Fitting a nanobody to ComFB

A tyrosine on a helix of the cyanobacterial late competence development protein ComFB marks the site considered here. It offers a binder both an aromatic ring and a hydroxyl group, in a surface that mixes nonpolar and charged side chains. The binder was a nanobody of 119 residues, altered one substitution at a time. Every structure and every verdict on binding below came from computation, and nothing was measured.

Target sequence: MEKMLVNIVEYLALGELENVLCTEHPHQQVFHDAREREALMQQILNRVPAVYMWLAADECPSRDQLNPSELELLRSVVREVVNQKLQQASFGVDPYAGSMSEAFYG

Starting nanobody: QLQLQESGPGLVKPSETLSLTCTVSGGSVINMFYYLGWIRQPPGKGLEWIGHIFSTGITRYEPSLENRVTISVDTSKNQFSLKLSSVTAADTAVYYCARYGFYGDLDHRGQGTLVTVSS

Predicted starting complex, target first:
């Protein structure tokens, strides 16, 4: 399988984000919107330096490929971005389901 | 030449569990760039997202279904599956397995399989 140059921070940030959203905020409707999740990822990736590796598509990065300071920065930025979004979304507005189905139409 | 193919019973009794498998060929179920997911289309209605699984094992489900749905991966068979419990007539639909990017961009979708809940 052909290897390509991959920013492993992008994969690891997505994994951390999905984990936080799934376990801590499963019913927050704002996080079911693909555009909102894309915006969160852009904020995270603007603040966490890239780490590049040559990988095939089935060679998923692991946390062990980041040093401890890189990993702690990644984790802290993900949580900060999510918490800031929750503060914005807490104005008595409780978005509900349905938005993800529209994101999958081709 | 990646292909996704749904399989499973086309008829399910009310209150039972709908169980479908998606077999992936021409590529691996393990892929760092994609979710593996399930969508459905009830008769005369639009597409409805059911849920997906990420390569770490983390799942996300449509909130209205999440207490009834399980998506899992079997890497040894290069398959992923859907279980939807306690079905009613409202669960009658064409079910599709799909592979898509993190922002909803469809990569591949199966041909679909009709599941009828007989009541």
């Amino acid at each position: 399988m052909e290897k390509m140059l991959v920013n492993i921070v992008e994969y690891l940030a997505l994994g951390e984000l999905e984990n936080v959203l799934c376990t801590e905020h499963p019913h927050q409707q704002v996080f079911h919107d693909a555009r909102e999740r894309e915006a969160l990822m852009q904020q995270i990736l603007n603040r966490v330096p890239a780490v590049y590796m040559w990988l095939a598509a089935d060679e998923c990065p692991s946390r062990d490929q980041l040093n401890p300071s890189e990993l702690e920065l990644l984790r802290s930025v993900v949580r900060e971005v999510v918490n800031q979004k929750l503060q914005q979304a807490s104005f008595g507005v409780d978005p509900y389901a349905g938005s993800m189905s529209e994101a999958f139409y081709g | 030449q990646l292909q996704l193919q749904e399989s499973g019973p086309g008829l399910v009794k009310p209150s039972e569990t709908l169980s479908l498998t998606c077999t992936v060929s021409g590529g691996s179920v393990i892929n760092m760039f994609y979710y593996l997911g399930w969508i459905r289309q009830p008769p005369g209605k639009g597409l409805e997202w059911i849920g997906h699984i990420f390569s770490t094992g983390i799942t996300r489900y449509e909130p209205s279904l999440e207490n009834r749905v399980t998506i899992s991966v079997d890497t040894s068979k290069n398959q992923f599956s859907l279980k939807l419990s306690s079905v009613t007539a409202a669960d009658t639909a064409v079910y599709y397995c799909a592979r898509y990017g993190f922002y909803g961009d469809l990569d591949h979708r199966g041909q679909g399989t009709l599941v009828t809940v007989s009541s």

Residues are numbered sequentially along each chain, not by an antibody scheme. In the starting model, that tyrosine, Tyr11 of the target, met Met32 from the nanobody's first complementarity-determining loop (CDR1) and Phe54 and Ser55 from its second (CDR2). CDR3 reached the target's Leu14, Glu38 and Phe104, while framework residues lay against the target's C-terminal tail. Each mutant was made from, and compared with, the best design so far.

1. Tyr103Phe removed the hydroxyl from a CDR3 tyrosine that rested against Glu38 of the target. With this substitution applied, predicted binding was greatly reduced, and the starting design was kept. The mutant could not be placed on the target with confidence, so its contacts were unknown. A polar tip on this side chain may matter beside the acidic Glu38.

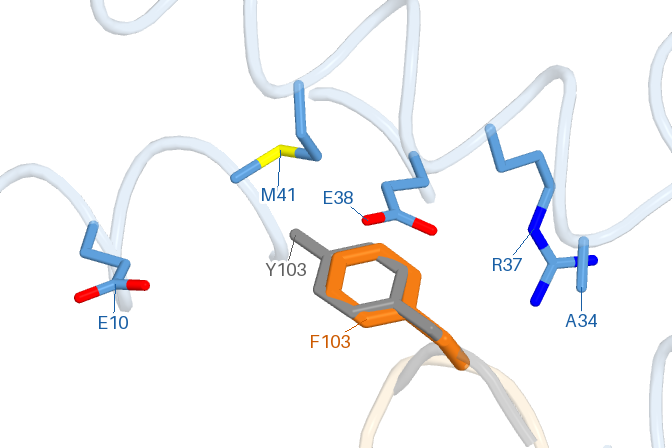
Tyr103Phe near target Glu10, Ala34, Arg37, Glu38 and Met41, with the old side chain gray, the new one orange and the target's residues blue. Here and below, any dashes link polar atoms that lie close in one sampled model; some don't hold up in repeat predictions, and the text doesn't count them.

2. Phe54Gly deleted a CDR2 side chain that lay across the target's Tyr11, Leu14 and Gly15. Modelled binding under this substitution was severely impaired, and no reliable complex emerged. A glycine in a helix, such as Gly15, leaves room for a partner's ring to approach closely. Removing the ring probably uncovered this patch and may also have loosened the loop.

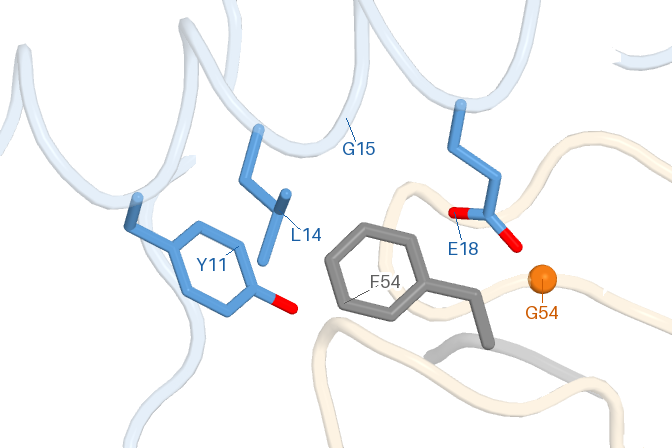
Phe54Gly with target Tyr11, Leu14, Gly15 and Glu18.

3. Phe54Asp put a short, acidic side chain in place of the same ring over target Tyr11, Leu14 and Gly15. In the prediction, this rendered the nanobody far less sticky toward the target. Its position was left uncertain. A carboxylate is costly to bury against a nonpolar surface, and the target's nearby Glu18 may have repelled it as well.

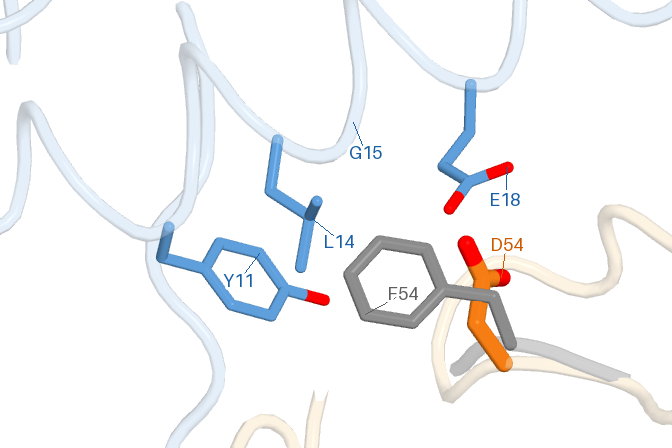
Phe54Asp, laid onto the earlier design's pose, with target Tyr11, Leu14, Gly15 and Glu18.

4. Phe54Met offered that same helical patch a flexible, nonpolar chain instead of the ring. The nanobody bearing it was predicted to stick far worse than the best design so far, again without a well-defined binding mode. Since glycine, aspartate and methionine had all fallen short, the patch seemed to need the broad, rigid shape of phenylalanine as well as its hydrophobicity. Phe54 stayed.

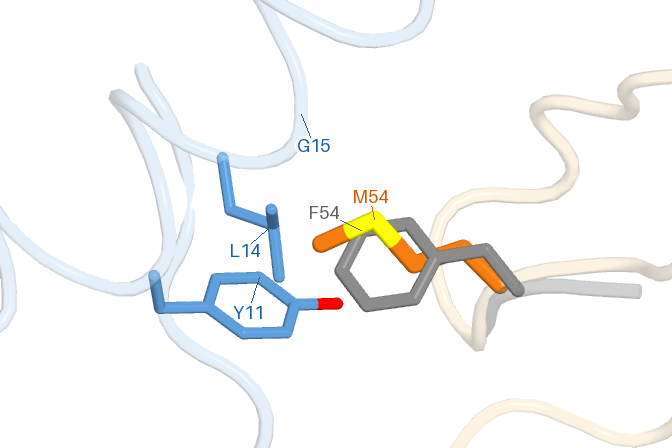
Phe54Met with target Tyr11, Leu14 and Gly15.

5. Asn31Ser shortened a CDR1 residue that only grazed the target's Ala57 and Cys60. In brief, the computed result was much worse, and the asparagine was retained. No trustworthy placement was found for the mutant. Such marginal contacts did not explain so large a loss, although the asparagine may have helped to shape its own loop.

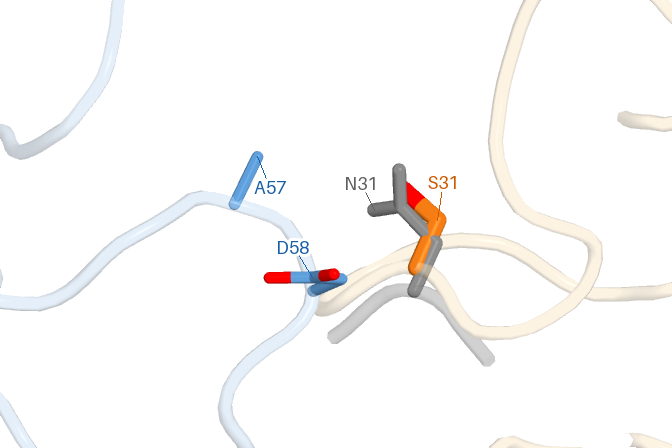
Asn31Ser with target Ala57 and Asp58.

6. Tyr100Arg replaced a CDR3 ring that leaned on Phe104 in the target's tail. One would expect this mutant to bind more weakly than the best design so far, and it was set aside. The arginine found no lasting partner on the target. Arginine can stack on aromatic rings, but here it apparently could not stand in for the tyrosine.

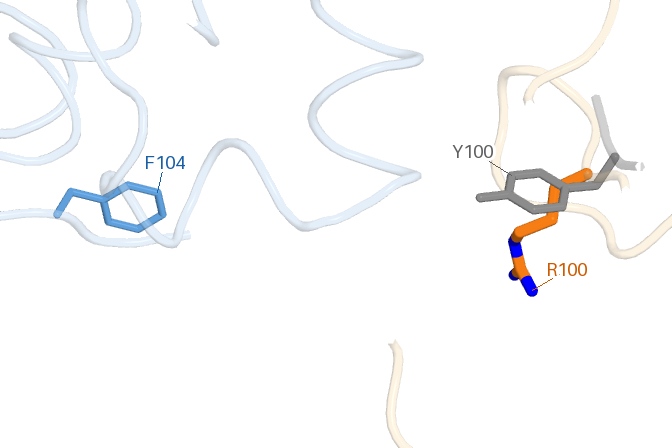
Tyr100Arg with target Phe104.

7. Phe102Arg replaced another CDR3 ring, one that touched the target's Leu14. With this substitution applied, predicted binding was enhanced, and the mutant became the best design so far. Arg102 lay against target Glu10 and formed a salt bridge with it, the likely source of the gain. In CDR1, Phe33 moved from the target's Met4 and Ala57 to its Val6, Glu10 and Tyr11, while Met32 lost touch with target Pro61.

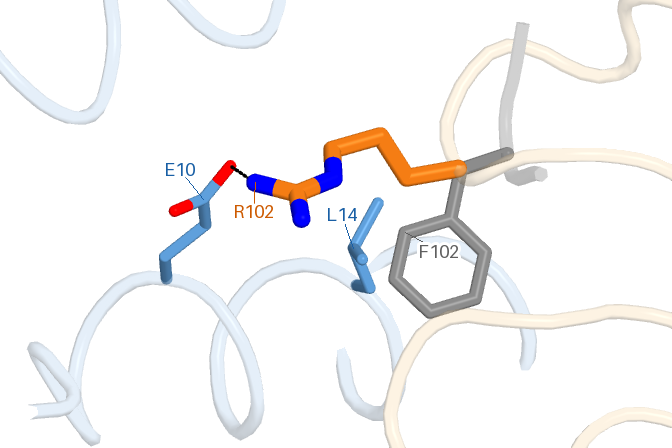
Phe102Arg with target Glu10 and Leu14.

8. Tyr35Thr, made with Arg102 now in place, shortened a CDR1 residue that hydrogen-bonded to the target's Glu18 and Arg37 and pressed against Glu18 and Phe104. Computed binding was greatly impaired, so the tyrosine was kept. The model gave no dependable arrangement of the two proteins. Threonine also carries a hydroxyl, but presumably holds it too near the backbone to reach those partners, and it has no ring to offer Phe104.

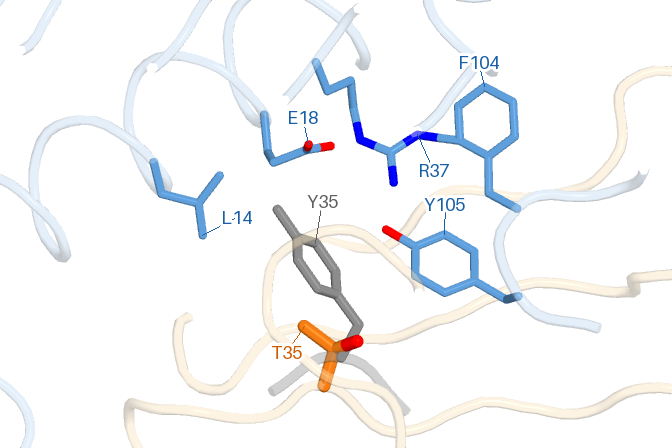
Tyr35Thr with target Leu14, Glu18, Arg37, Phe104 and Tyr105.

9. Phe33Ile put a branched aliphatic side chain where a CDR1 ring met the target's Val6, Glu10, Tyr11 and Leu14. As modelled, it left the nanobody much less sticky toward the target and was dropped. Ile33 made no consistent contact, and neighboring Met32 lost its main-chain hydrogen bond with target Ala57. The ring therefore appeared both to reach the target and to help hold CDR1 in position.

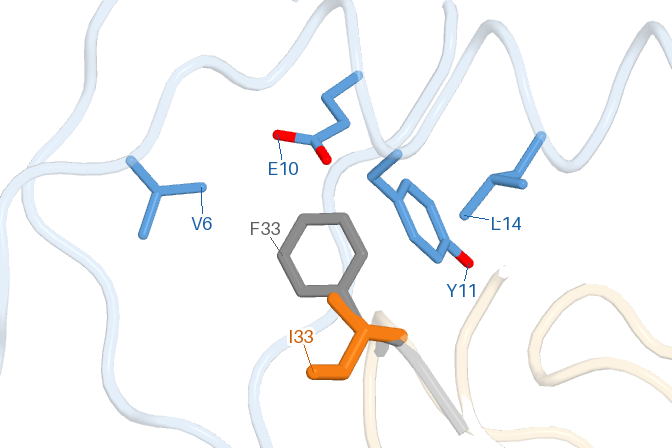
Phe33Ile with target Val6, Glu10, Tyr11 and Leu14.

10. Tyr100Ile altered the CDR3 tyrosine that, in the current design, both touched target Phe104 and hydrogen-bonded to its backbone. This mutant was predicted to stick far worse than the best design so far. Ile100 had no stable hold on the target, and the nanobody shifted: its Phe33 returned to target Met4 and Ala57, and its Pro63 met target His32. Lacking both ring and hydroxyl, isoleucine probably could not secure the tail.

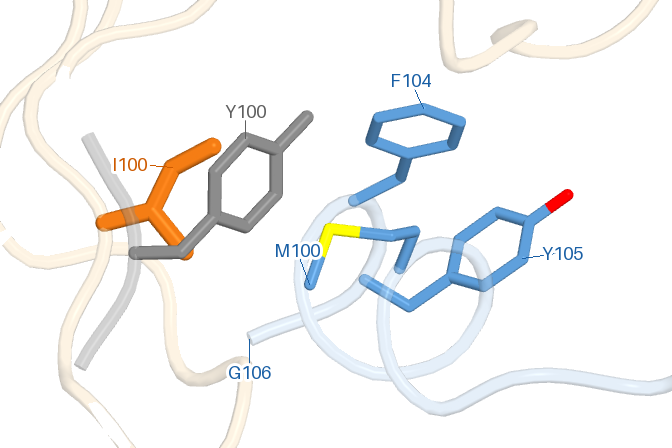
Tyr100Ile with target Met100, Phe104, Tyr105 and Gly106.

11. Ile58Tyr enlarged a CDR2 residue that sat against the target's Glu18 and Asn19. In a word, the prediction was worse, and isoleucine remained. The tyrosine kept both contacts and even added hydrogen bonds to target Asn19 and Arg63, so the contacts did not account for the decline. New hydrogen bonds replace bonds to water and need not bring a net gain.

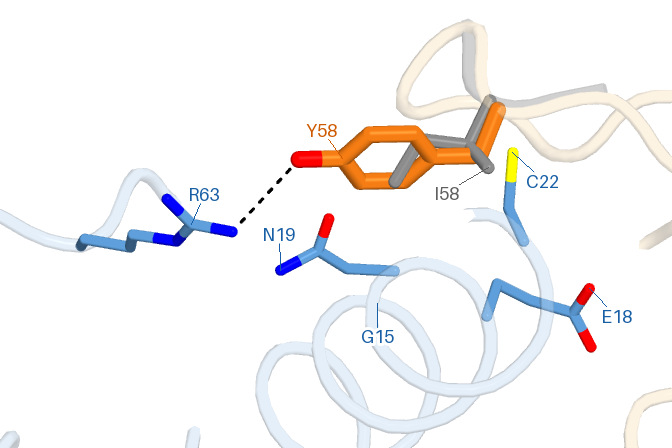
Ile58Tyr with target Gly15, Glu18, Asn19, Cys22 and Arg63.

12. Met32Leu changed a CDR1 residue nestled among the target's Val6, Tyr11, Leu55, Ala57 and Cys60, its backbone hydrogen-bonded to that of Ala57. The mutant would be expected to bind less tightly than the best design so far. Leu32 kept the backbone bond and gained target Pro61, but no longer fitted against Leu55 or Ala57. The shorter, forked side chain seemed to fill this pocket less completely.

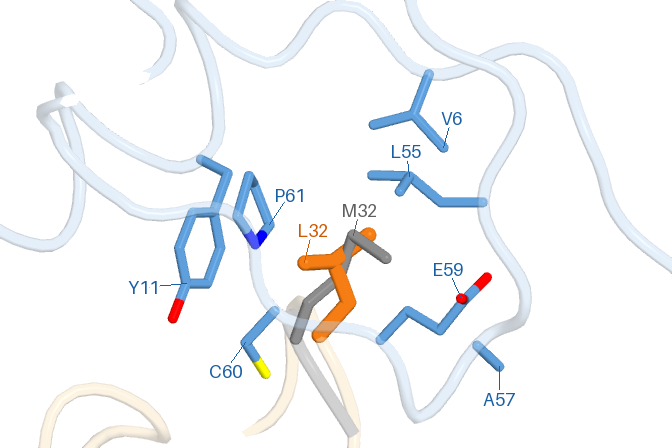
Met32Leu with target Val6, Tyr11, Leu55, Ala57, Cys60 and Pro61.

13. Met32Ile replaced the methionine in that same pocket with a side chain branched next to the backbone. With this substitution, modelled binding was reduced, and Met32 was retained. Ile32 preserved the backbone bond but otherwise touched only target Tyr11 and Pro61, and the nanobody's Ser55 lost its hydrogen bond to Tyr11. Both branched replacements suggested that the pocket suited a long, pliable chain.

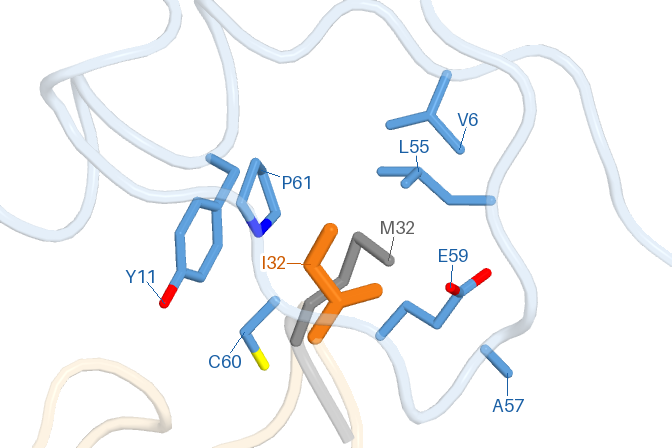
Met32Ile with target Val6, Tyr11, Leu55, Ala57, Cys60 and Pro61.

14. Tyr100Met exchanged the tyrosine that touched and hydrogen-bonded to target Phe104 for a flexible, nonpolar residue. Predicted binding was severely impaired, and the tyrosine stayed. Met100 formed no persistent contact; elsewhere, the nanobody's Phe33 moved back to target Met4 and Ala57, and its Arg60 came against target Arg37. Arginine, isoleucine and methionine had all failed to hold the tail, pointing to a need for the ring, its hydroxyl or both.

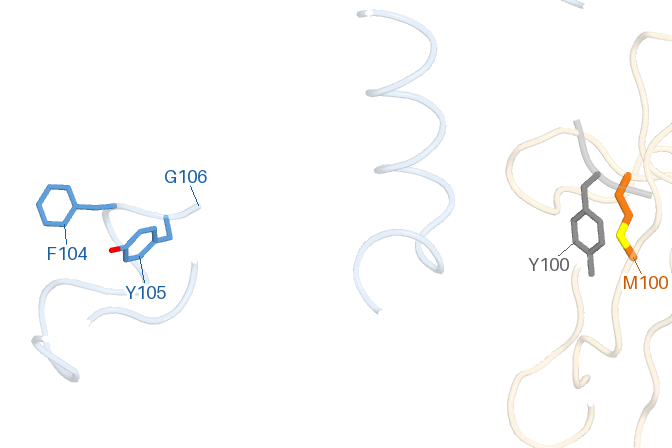
Tyr100Met with target Phe104, Tyr105 and Gly106.

15. Tyr103Arg placed a positive charge where the CDR3 tyrosine now lay against the target's Ala34, Arg37, Glu38 and Met41. In the model, it made the nanobody stickier toward the target, and this mutant, carrying Arg102 and Arg103, became the best design so far. Arg103 confined its contact to Glu38, forming a salt bridge that probably outweighed the lost packing. The nanobody also shifted, bringing Met32 onto target Pro61 and Phe33 back to target Met4 and Ala57. That move of Phe33 had accompanied losses too, so it was unlikely to explain the gain.

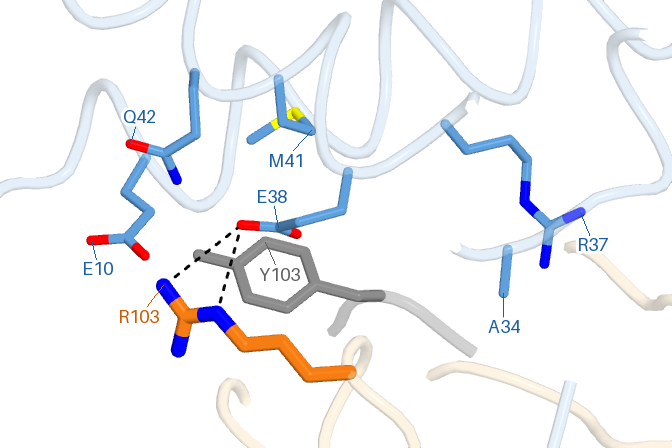
Tyr103Arg with target Glu10, Ala34, Arg37, Glu38, Met41 and Gln42.

16. Arg102Leu removed the charge from a residue that by now formed salt bridges with both Glu10 and Glu38 of the target and touched Leu14. The nanobody bearing it was computed to stick far worse than the best design so far. Leu102 retained only Leu14. The salt bridge from nanobody Arg60 to target Glu18 also disappeared, as did the framework contacts of Leu47 with target Phe104 and Trp49 with target Gly106. Nonpolar contact alone apparently could not replace the charge pairing.

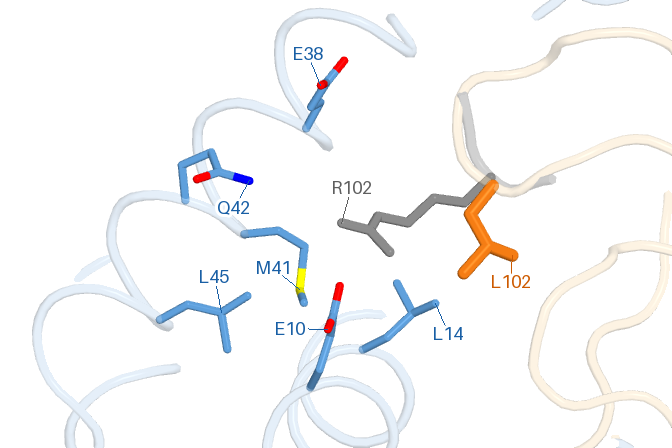
Arg102Leu with target Glu10, Leu14, Glu38, Met41, Gln42 and Leu45.

17. Arg102Gln put a polar but neutral side chain in place of the arginine spanning target Glu10 and Glu38. Put briefly, predicted binding was much worse, and Arg102 was kept. Glutamine touched target Leu14 but engaged neither glutamate, and the nanobody's Trp49 again lost target Gly106. Taken with phenylalanine and leucine, this implied that arginine's advantage lay in its positive charge, perhaps aided by its reach.

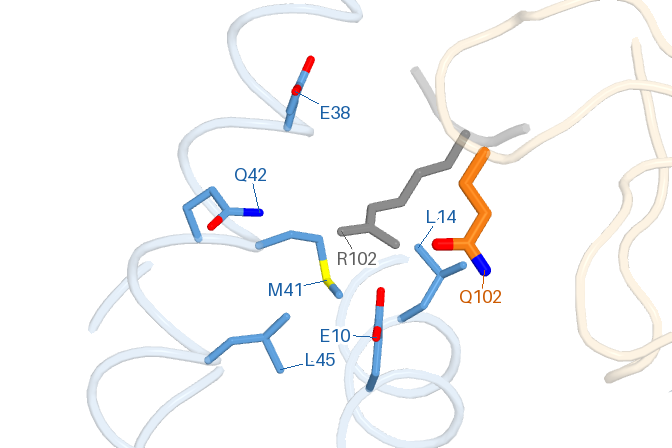
Arg102Gln with target Glu10, Leu14, Glu38, Met41, Gln42 and Leu45.

18. Asn31Phe installed a large ring at the CDR1 position that lightly brushed target Ala57 and Cys60. One would expect this mutant to bind more weakly than the best design so far, and it was not carried forward. Phe31 reached target Met1 and Ala57, but Ile30 lost target Asp58, Met32 lost target Cys60, and Phe33 traded target Met4 for Val6, Glu10 and Tyr11. The added bulk may have gained its contacts at the expense of the rest of the loop.

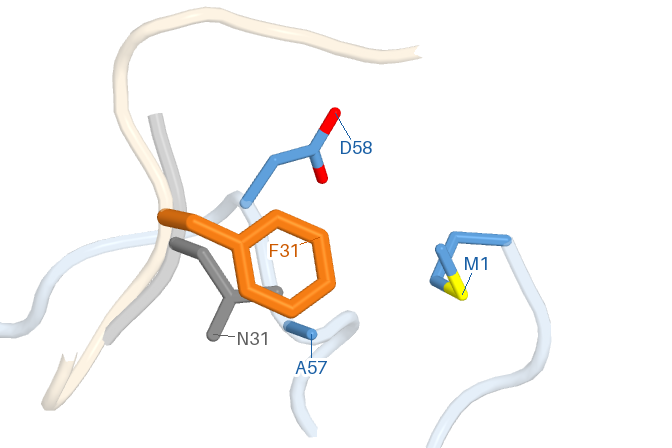
Asn31Phe with target Met1, Ala57 and Asp58.

The best design overall was Phe102Arg + Tyr103Arg. It was predicted to bind far better than the starting nanobody, and its interface was modelled with confidence.

Final nanobody: QLQLQESGPGLVKPSETLSLTCTVSGGSVINMFYYLGWIRQPPGKGLEWIGHIFSTGITRYEPSLENRVTISVDTSKNQFSLKLSSVTAADTAVYYCARYGRRGDLDHRGQGTLVTVSS

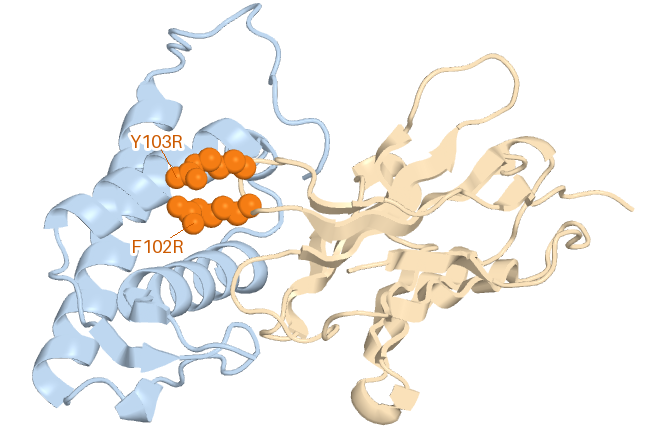
The whole final complex, with the target pale blue, the nanobody pale orange and the side chains of Phe102Arg + Tyr103Arg as orange spheres.

Against this target, the predictions favored positive charge in CDR3 facing a pair of glutamates: arginine at binder position 102 to bridge Glu10 and Glu38, and arginine at 103 to pair with Glu38. Around the target's Tyr11 they favored nonpolar side chains of particular shapes. These were an unbranched methionine at binder position 32 for the pocket lined by Val6, Leu55 and Ala57, a phenylalanine beside it at 33, and another at 54 over Tyr11 and Leu14. Tyrosine was preferred at binder positions 35 and 100, the latter joining framework residues such as Leu47 and Trp49 in holding the target's aromatic tail.

The predictions disfavored neutral residues at binder position 102, branched ones at 32, and the nonaromatic replacements tried at 33, 35, 54 and 100. They also favored leaving the binder's Asn31 and Ile58 alone, even where a larger residue added contacts. Arginine improved predicted binding where it met an acidic partner and reduced it at the tail, so the models favored charge placed against the target's glutamates, with the nonpolar fit preserved elsewhere.